Student: The target is a pyridoxamine 5'-phosphate oxidase family protein from Bacillota.

Target sequence: MSVLKEAEAYIAETKRVILATVTPEGGPALRTLGGFASDGLTVYLSTSKISGKVEQLEHNPQATLLFQHEGQELPRFRNVTLTGTVSKVCSKCGAEYEKAVALLSAKSPRFKERAEKGELEGNVILKLEPRKVKLLDLSKGLTGEEVVLRPAETFK

Starting minibinder: HGELLRVEVRVLPGIYKAIVYYRVNGREISYEDEFDDFDAEVYFEVIPMGMGEAEEVDINIDGEVVRVKKSEPIEEAVQRLLKVLYSK

Structure prediction before any mutation:
């Protein structure tokens, strides 16, 4: 199984993810999230429009997601890191928005309940498209495998 | 040595704000936190992990107190907390 396919399977079975963002001061900010769902390596997140993470991502869309299952035995320990750019999924008549809602509803009973009641106006759906994927698998060695999908954008 | 003393949760329009109180080396400290509706379950699931030496902690959600014991099944504690949170 390729590194990318293994990473896809791993993140699909992950319950909680750590999202890393960059503050306006240039420092890191981290939090644990449960409101996410994946489609391949693309990750959709549902969050409050007024949350600090949304404000940070509006300033700097660079982010990293860390997927790590609990209770792993060290010789078979794995985790996955996705790094890339976060954007908002357009909510007006969008096929991608409807797909994200379906994915989140299938994974989260609370999201499904709110979506069925039409109670999502205070929330935004975010999308992380990974530029880089890292799979750490200690059964294969101490150094993880890293795949670059797209070059990082830079400002001069 | 550390122990979780209490958590105070305020229910605001569109977001939950928390103040978490710890005792570390005999001194009480606190920090502010936030979470939203779709992360509340995972937020509450980690509370027993952070209790340290505490055997129980009170979670105050807009004045309604839920006591969580370190020894109880985490799934039952989380369901009690979510019921209170979602009732607001």
């Amino acid at each position: 199984m390729s590194v990318l396919k293994e990473a896809e399977a791993y993140i699909a079975e992950t319950k909680r993810v750590i999202l890393a963002t960059v503050t306006p001061e240039g420092g890191p900010a981290l939090r644990t999230l449960g409101g996410f769902a994946s489609d391949g390596l693309t990750v959709y997140l549902s969050t409050s429009k007024i949350s600090g993470k949304v404000e940070q991502l509006e300033h700097n869309p660079q982010a990293t997601l860390l997927f790590q299952h609990e209770g792993q035995e060290l010789p078979r320990f794995r985790n996955v890191t996705l790094t890339g750019t976060v954007s908002k999924v357009c909510s007006k008549c969008g096929a991608e928005y409807e797909k994200a809602v379906a994915l989140l509803s299938a994974k989260s009973p609370r999201f499904k309940e709110r979506a069925e009641k039409g109670e999502l106006e205070g929330n935004v759906i975010l999308k992380l498209e990974p530029r880089k994927v890292k799979l750490l698998d200690l059964s294969k060695g101490l150094t993880g495998e890293e795949v670059v999908l797209r070059p990082a954008e830079t400002f001069k | 040595h550390g122990e979780l003393l209490r958590v105070e949760v305020r229910v605001l329009p569109g977001i939950y704000k928390a103040i978490v109180y710890y005792r570390v080396n005999g001194r009480e400290i606190s920090y502010e936190d936030e979470f939203d509706d779709f992360d509340a379950e995972v937020y509450f699931e980690v509370i027993p992990m952070g209790m340290g030496e505490a055997e129980e902690v009170d979670i105050n959600i807009d004045g309604e107190v839920v006591r969580v014991k370190k020894s109880e099944p985490i799934e039952e504690a989380v369901q009690r907390l979510l019921k209170v949170l979602y009732s607001k």

Tutor: All structures and changes in binding here are computed predictions, unconfirmed by measurement.

Student: What does F38L+V42E+E45D do to the binder? Its F38 hydrogen-bonds to target G35 and lies against S46, R110, F111, R114 and N123. Binder V42 touches target K15, R16 and G34, and binder E45 pairs with that lysine and arginine.

Tutor: The calculation disfavors it, so the start remains the baseline. L38 keeps only target S46, R110 and F111, E42 loses K15, and D45 retains its salt bridges but sits near the like-charged target E70. Poorer packing and repulsion may both contribute.

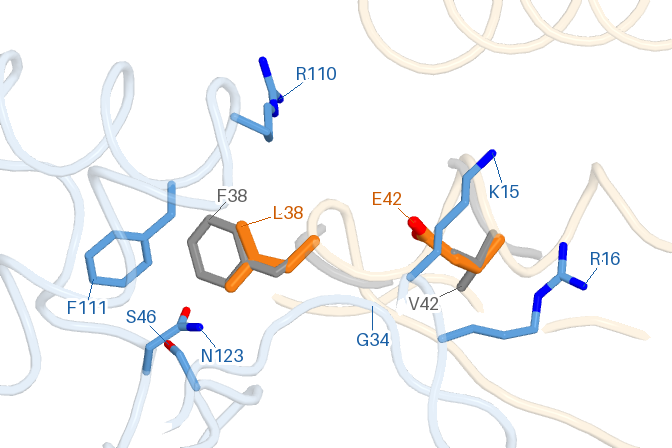
F38L and V42E near target K15, R16, R110 and F111, with old side chains gray, new ones orange and target residues blue. Dashes in these pictures mark polar contacts in a single prediction; the description keeps to bonds found in a majority of the models.

Student: What about Y86N? The tyrosine rests against target R110.

Tutor: That mutant is inferior by the score. N86 hydrogen-bonds to R110, but binder F38 loses touch with that arginine. A small amide probably cannot replace a broad packing surface.

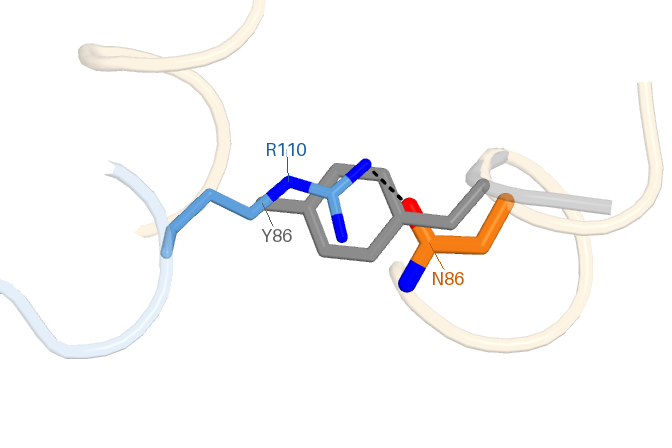
Y86N beside target R110.

Student: And G14N+Y86R? Besides that tyrosine, this replaces a glycine whose backbone bonds to target S48.

Tutor: Favored by the calculation, it becomes the baseline. N14 keeps the backbone bond and adds hydrogen bonds to target S48, G122 and N123. R86 lies against target R110 despite their like charges. The new bonds may explain the gain, though neither swap is tested alone.

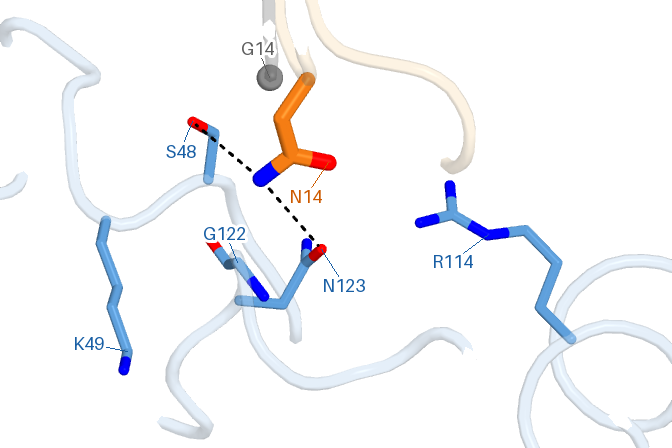
G14N with target S48, G122 and N123.

Student: Binder D39 touches target L33 and bonds to the backbone of G34 and G35. How does D39L fare?

Tutor: It is far inferior by the score, with no reliable placement on the target. Leucine is similar in size but its side chain cannot hydrogen-bond, so this spot likely needs a polar group.

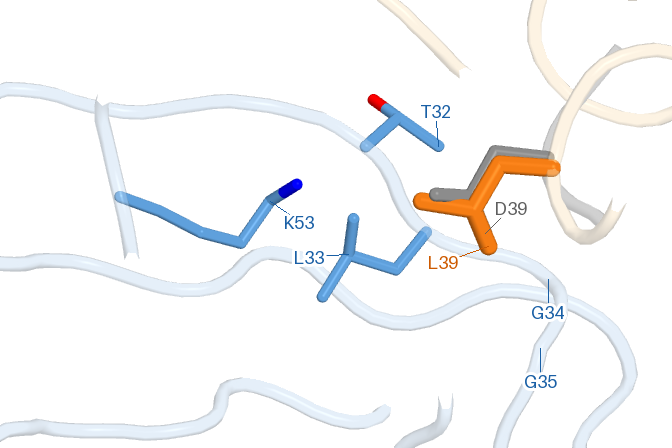
D39L laid onto the earlier pose, near target L33, G34 and G35.

Student: Take D37T+F38L. D37 forms salt bridges with target R110 and R114, while F38 nestles among both arginines, F111 and now L120.

Tutor: The calculation strongly disfavors the pair and finds no convincing complex. Losing the charge and the ring together probably undermines the grip on that target helix.

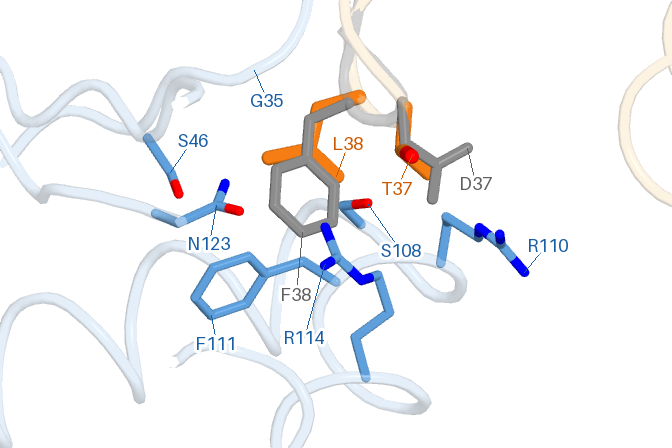
D37T and F38L near target R110, F111 and R114.

Student: What happens with D37A+D39A, replacing the aspartates that hold the target's arginines and glycine backbone?

Tutor: By the score it is much inferior, and its position is uncertain. Methyl side chains offer neither salt bridges nor hydrogen bonds, which may leave the binder's loop unanchored.

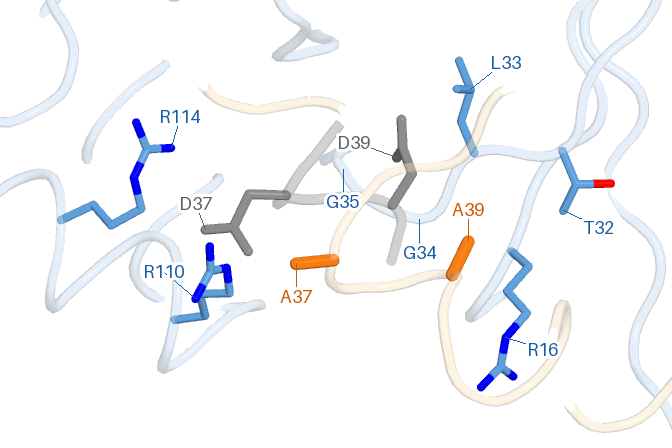
D37A and D39A near target G34, G35, R110 and R114.

Student: How about N14Y+E34R+D36E? N14 bonds to target S48, G122 and N123, binder E34 to the backbone of target G52, and D36 to target T47 and S48.

Tutor: This is heavily disfavored by the calculation, without a dependable pose. Longer side chains and a reversed charge could disrupt those close bonds, but no single swap can be blamed.

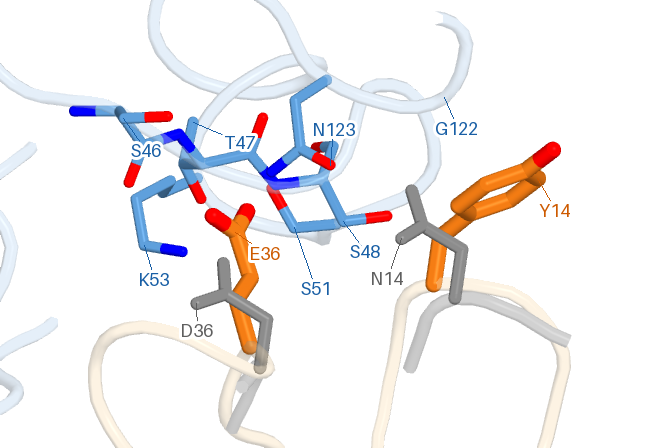
N14Y and D36E laid onto the earlier pose, near target T47, S48 and N123.

Student: And P13I+D39H+M49D? P13 and M49 only graze target I50 and E70, respectively, while D39 holds the glycine backbone.

Tutor: The score rates it far inferior, and no clear binding mode emerges. Histidine is polar but may be too bulky at 39, although the other swaps could also matter.

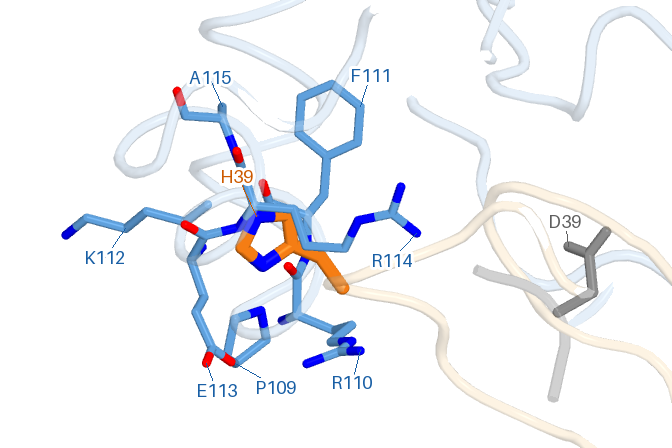
D39H laid onto the earlier pose, with target R110, F111 and R114.

Student: Consider N14D+D37R+F38D. It replaces the amide bonded to target N123, the acid paired with R110 and R114, and the ring beside F111.

Tutor: The calculation disfavors it by a wide margin. D14 loses its side-chain hydrogen bonds, R37 faces two positive target arginines, and D38 trades the ring's packing for a salt bridge to target R114. That bridge seems poor compensation.

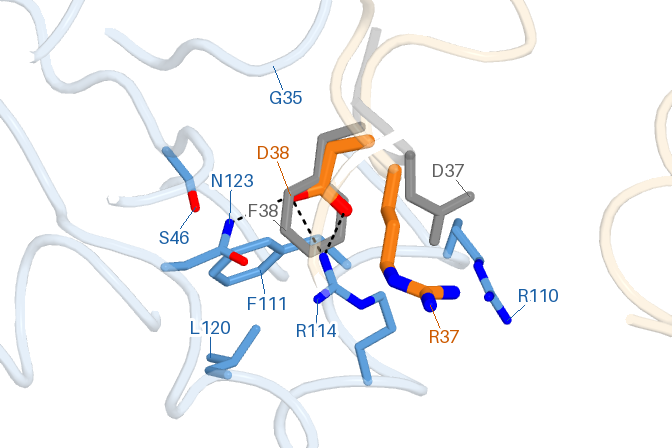
D37R and F38D near target R110, F111 and R114.

Student: What of E34L+E41Q+R86D? These binder residues currently meet target S51 and G52, K15, and R110, respectively.

Tutor: It is markedly inferior by the score, with no trustworthy pose. An acid near target R110 sounds attractive, but any benefit may be outweighed by losing both glutamates' polar contacts.

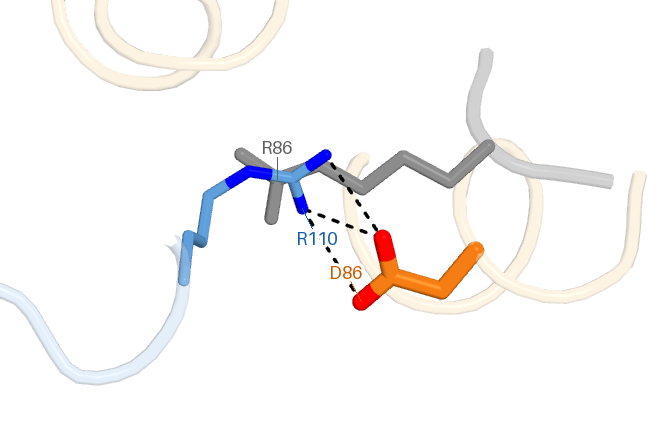
R86D with target R110.

Student: Suppose we make I15W+F38Y. I15 lies against target I50 and S51, and F38 occupies the site beside F111.

Tutor: That is strongly disfavored by the calculation, and the docking is unresolved. Both swaps add bulk, so crowding is plausible at either site.

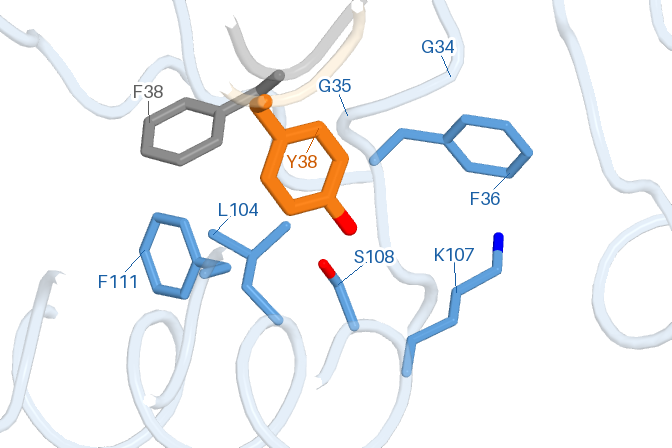
F38Y near target G35, L104 and F111.

Student: What does D37N do alone, at the aspartate bridging target R110 and R114?

Tutor: The score finds it far inferior. N37 merely brushes target R114 and N123, and binder contacts with target G35 and K15 disappear too. Since asparagine nearly matches aspartate's shape, the negative charge appears to be what matters.

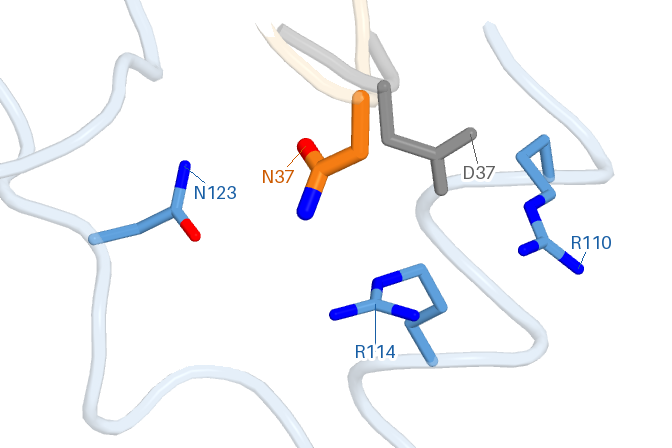
D37N with target R110, R114 and N123.

Student: And E34L+R86W? The glutamate bonds to target G52, and the arginine leans on target R110.

Tutor: The calculation sharply disfavors it, leaving the arrangement in doubt. Both mutants containing E34L fare badly, hinting that its hydrogen bond matters, but that swap never appears alone.

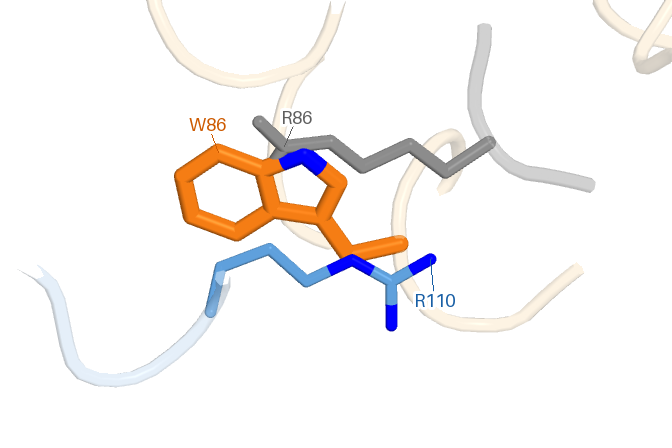
R86W with target R110.

Student: How does E34D+D37G+F38Y compare? It alters the binder's contacts with target G52, the two arginines and F111.

Tutor: It comes out much inferior by the score, with no credible placement. Losing the charge at 37 could suffice, as D37N suggests, so we learn little about the other swaps.

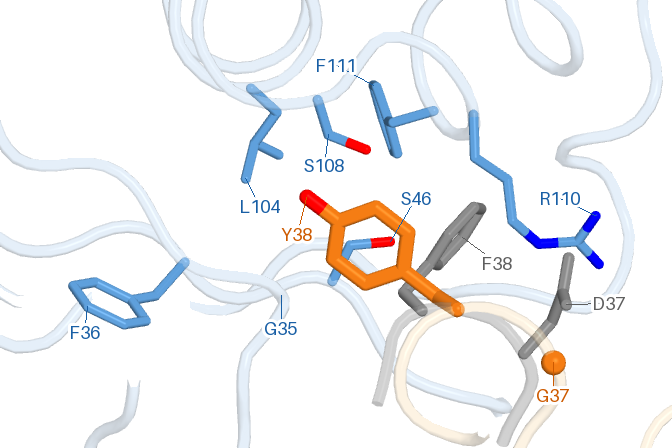
D37G and F38Y near target S46, R110 and F111.

Student: Binder E45 forms salt bridges with target K15 and R16. What about E45P?

Tutor: The calculation disfavors it. P45 hardly reaches R16, and binder E41 loses its bridge to K15, although binder N14 gains a bond to target R114. Proline removes the charge and may also distort the binder's helix.

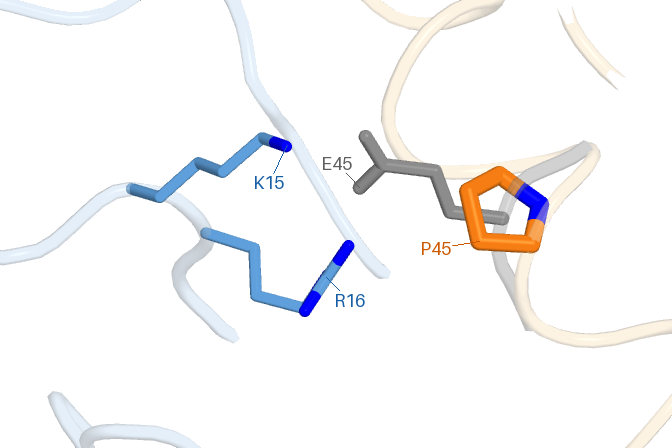
E45P with target K15 and R16.

Student: Then there is I15L+D39N+M49E. I15 touches target I50 and S51, D39 bonds to the target's glycine backbone, and M49 skims target E70.

Tutor: This mutant is superior by the score and becomes the baseline. L15 keeps the same partners. N39 retains the glycine bonds and adds one to the backbone of target S46, plausibly because an amide can donate as well as accept. E49 gains a salt bridge with target R16. These additions may outweigh the hydrogen bonds lost at binder 14, 36 and 38, but the credit cannot be divided.

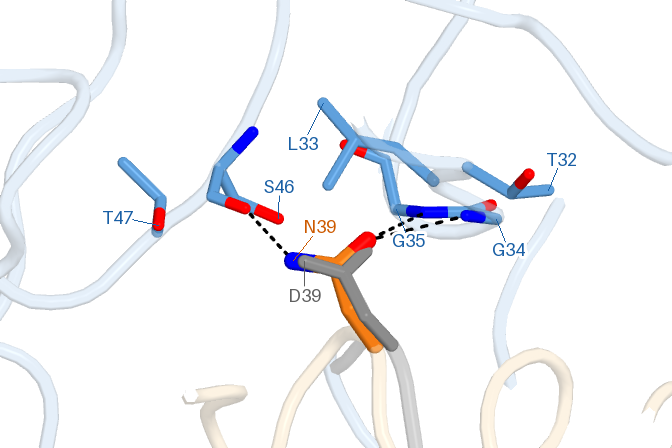
D39N with target L33, G34, G35 and S46.

Student: What does E45G+E49I do? Both glutamates now pair with target R16.

Tutor: It is greatly disfavored by the calculation. G45 scarcely meets R16, and I49 has no lasting target contact. Losing both bridges is the likely cause, and glycine may also loosen the helix.

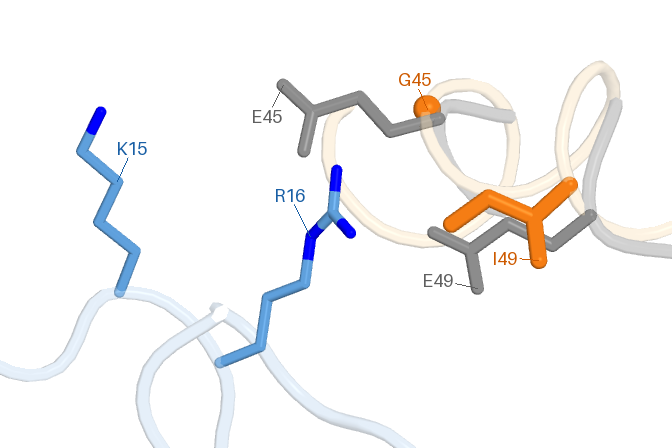
E45G and E49I near target K15 and R16.

Student: And P48L? This binder proline sits in a helix and makes no consistent target contact.

Tutor: The calculation favors it, so it is kept. L48 makes no consistent contact either, so the contacts do not explain the gain. Replacing proline may steady the helix carrying binder E45 and E49.

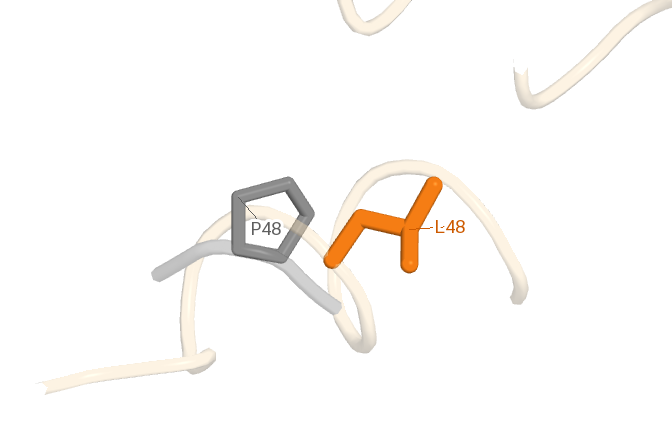
P48L, with no target residue close enough to be drawn.

Student: Which design is best overall?

Tutor: The one carrying G14N+I15L+D39N+P48L+M49E+Y86R. It is far superior to the start by the score, and its interface is predicted with confidence.

Final sequence: HGELLRVEVRVLPNLYKAIVYYRVNGREISYEDEFDDFNAEVYFEVILEGMGEAEEVDINIDGEVVRVKKSEPIEEAVQRLLKVLRSK

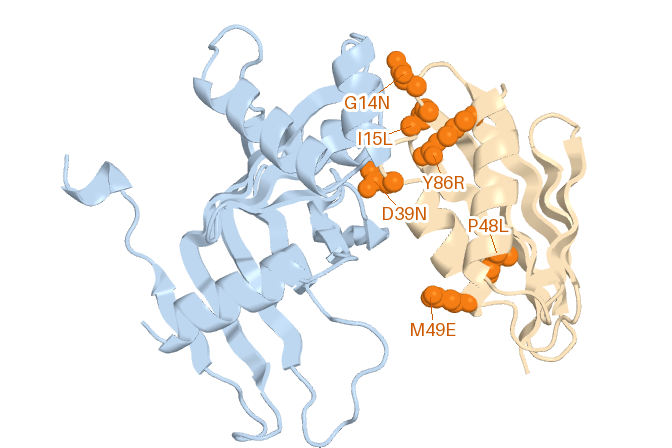
The final complex, with the target pale blue, the binder pale orange and side chains that differ from the start as orange spheres.

Student: What does this target want from a binder?

Tutor: The predictions favor an interface centered on the binder's loop: an acid at 37 for target R110 and R114, phenylalanine at 38 against target F111 and L120, and a compact aspartate or asparagine at 39 for the backbone of target G34 and G35. Single swaps support the needs at 37 and 39, while the evidence for 38 comes from combinations.

Around that loop, they favor glutamates at binder 45 and 49 facing target R16, and keeping binder E34 for target G52 and binder D36 for target T47 and K53. The best design also places asparagine at 14 by target S48, an aliphatic side chain at 15 against target I50, and a long side chain at 86 along target R110.

The predictions argue against neutralizing or reversing the charge at 37, putting a nonpolar group at 39, shrinking 86 to asparagine, and having proline at 45 or 48 in the binder's helix.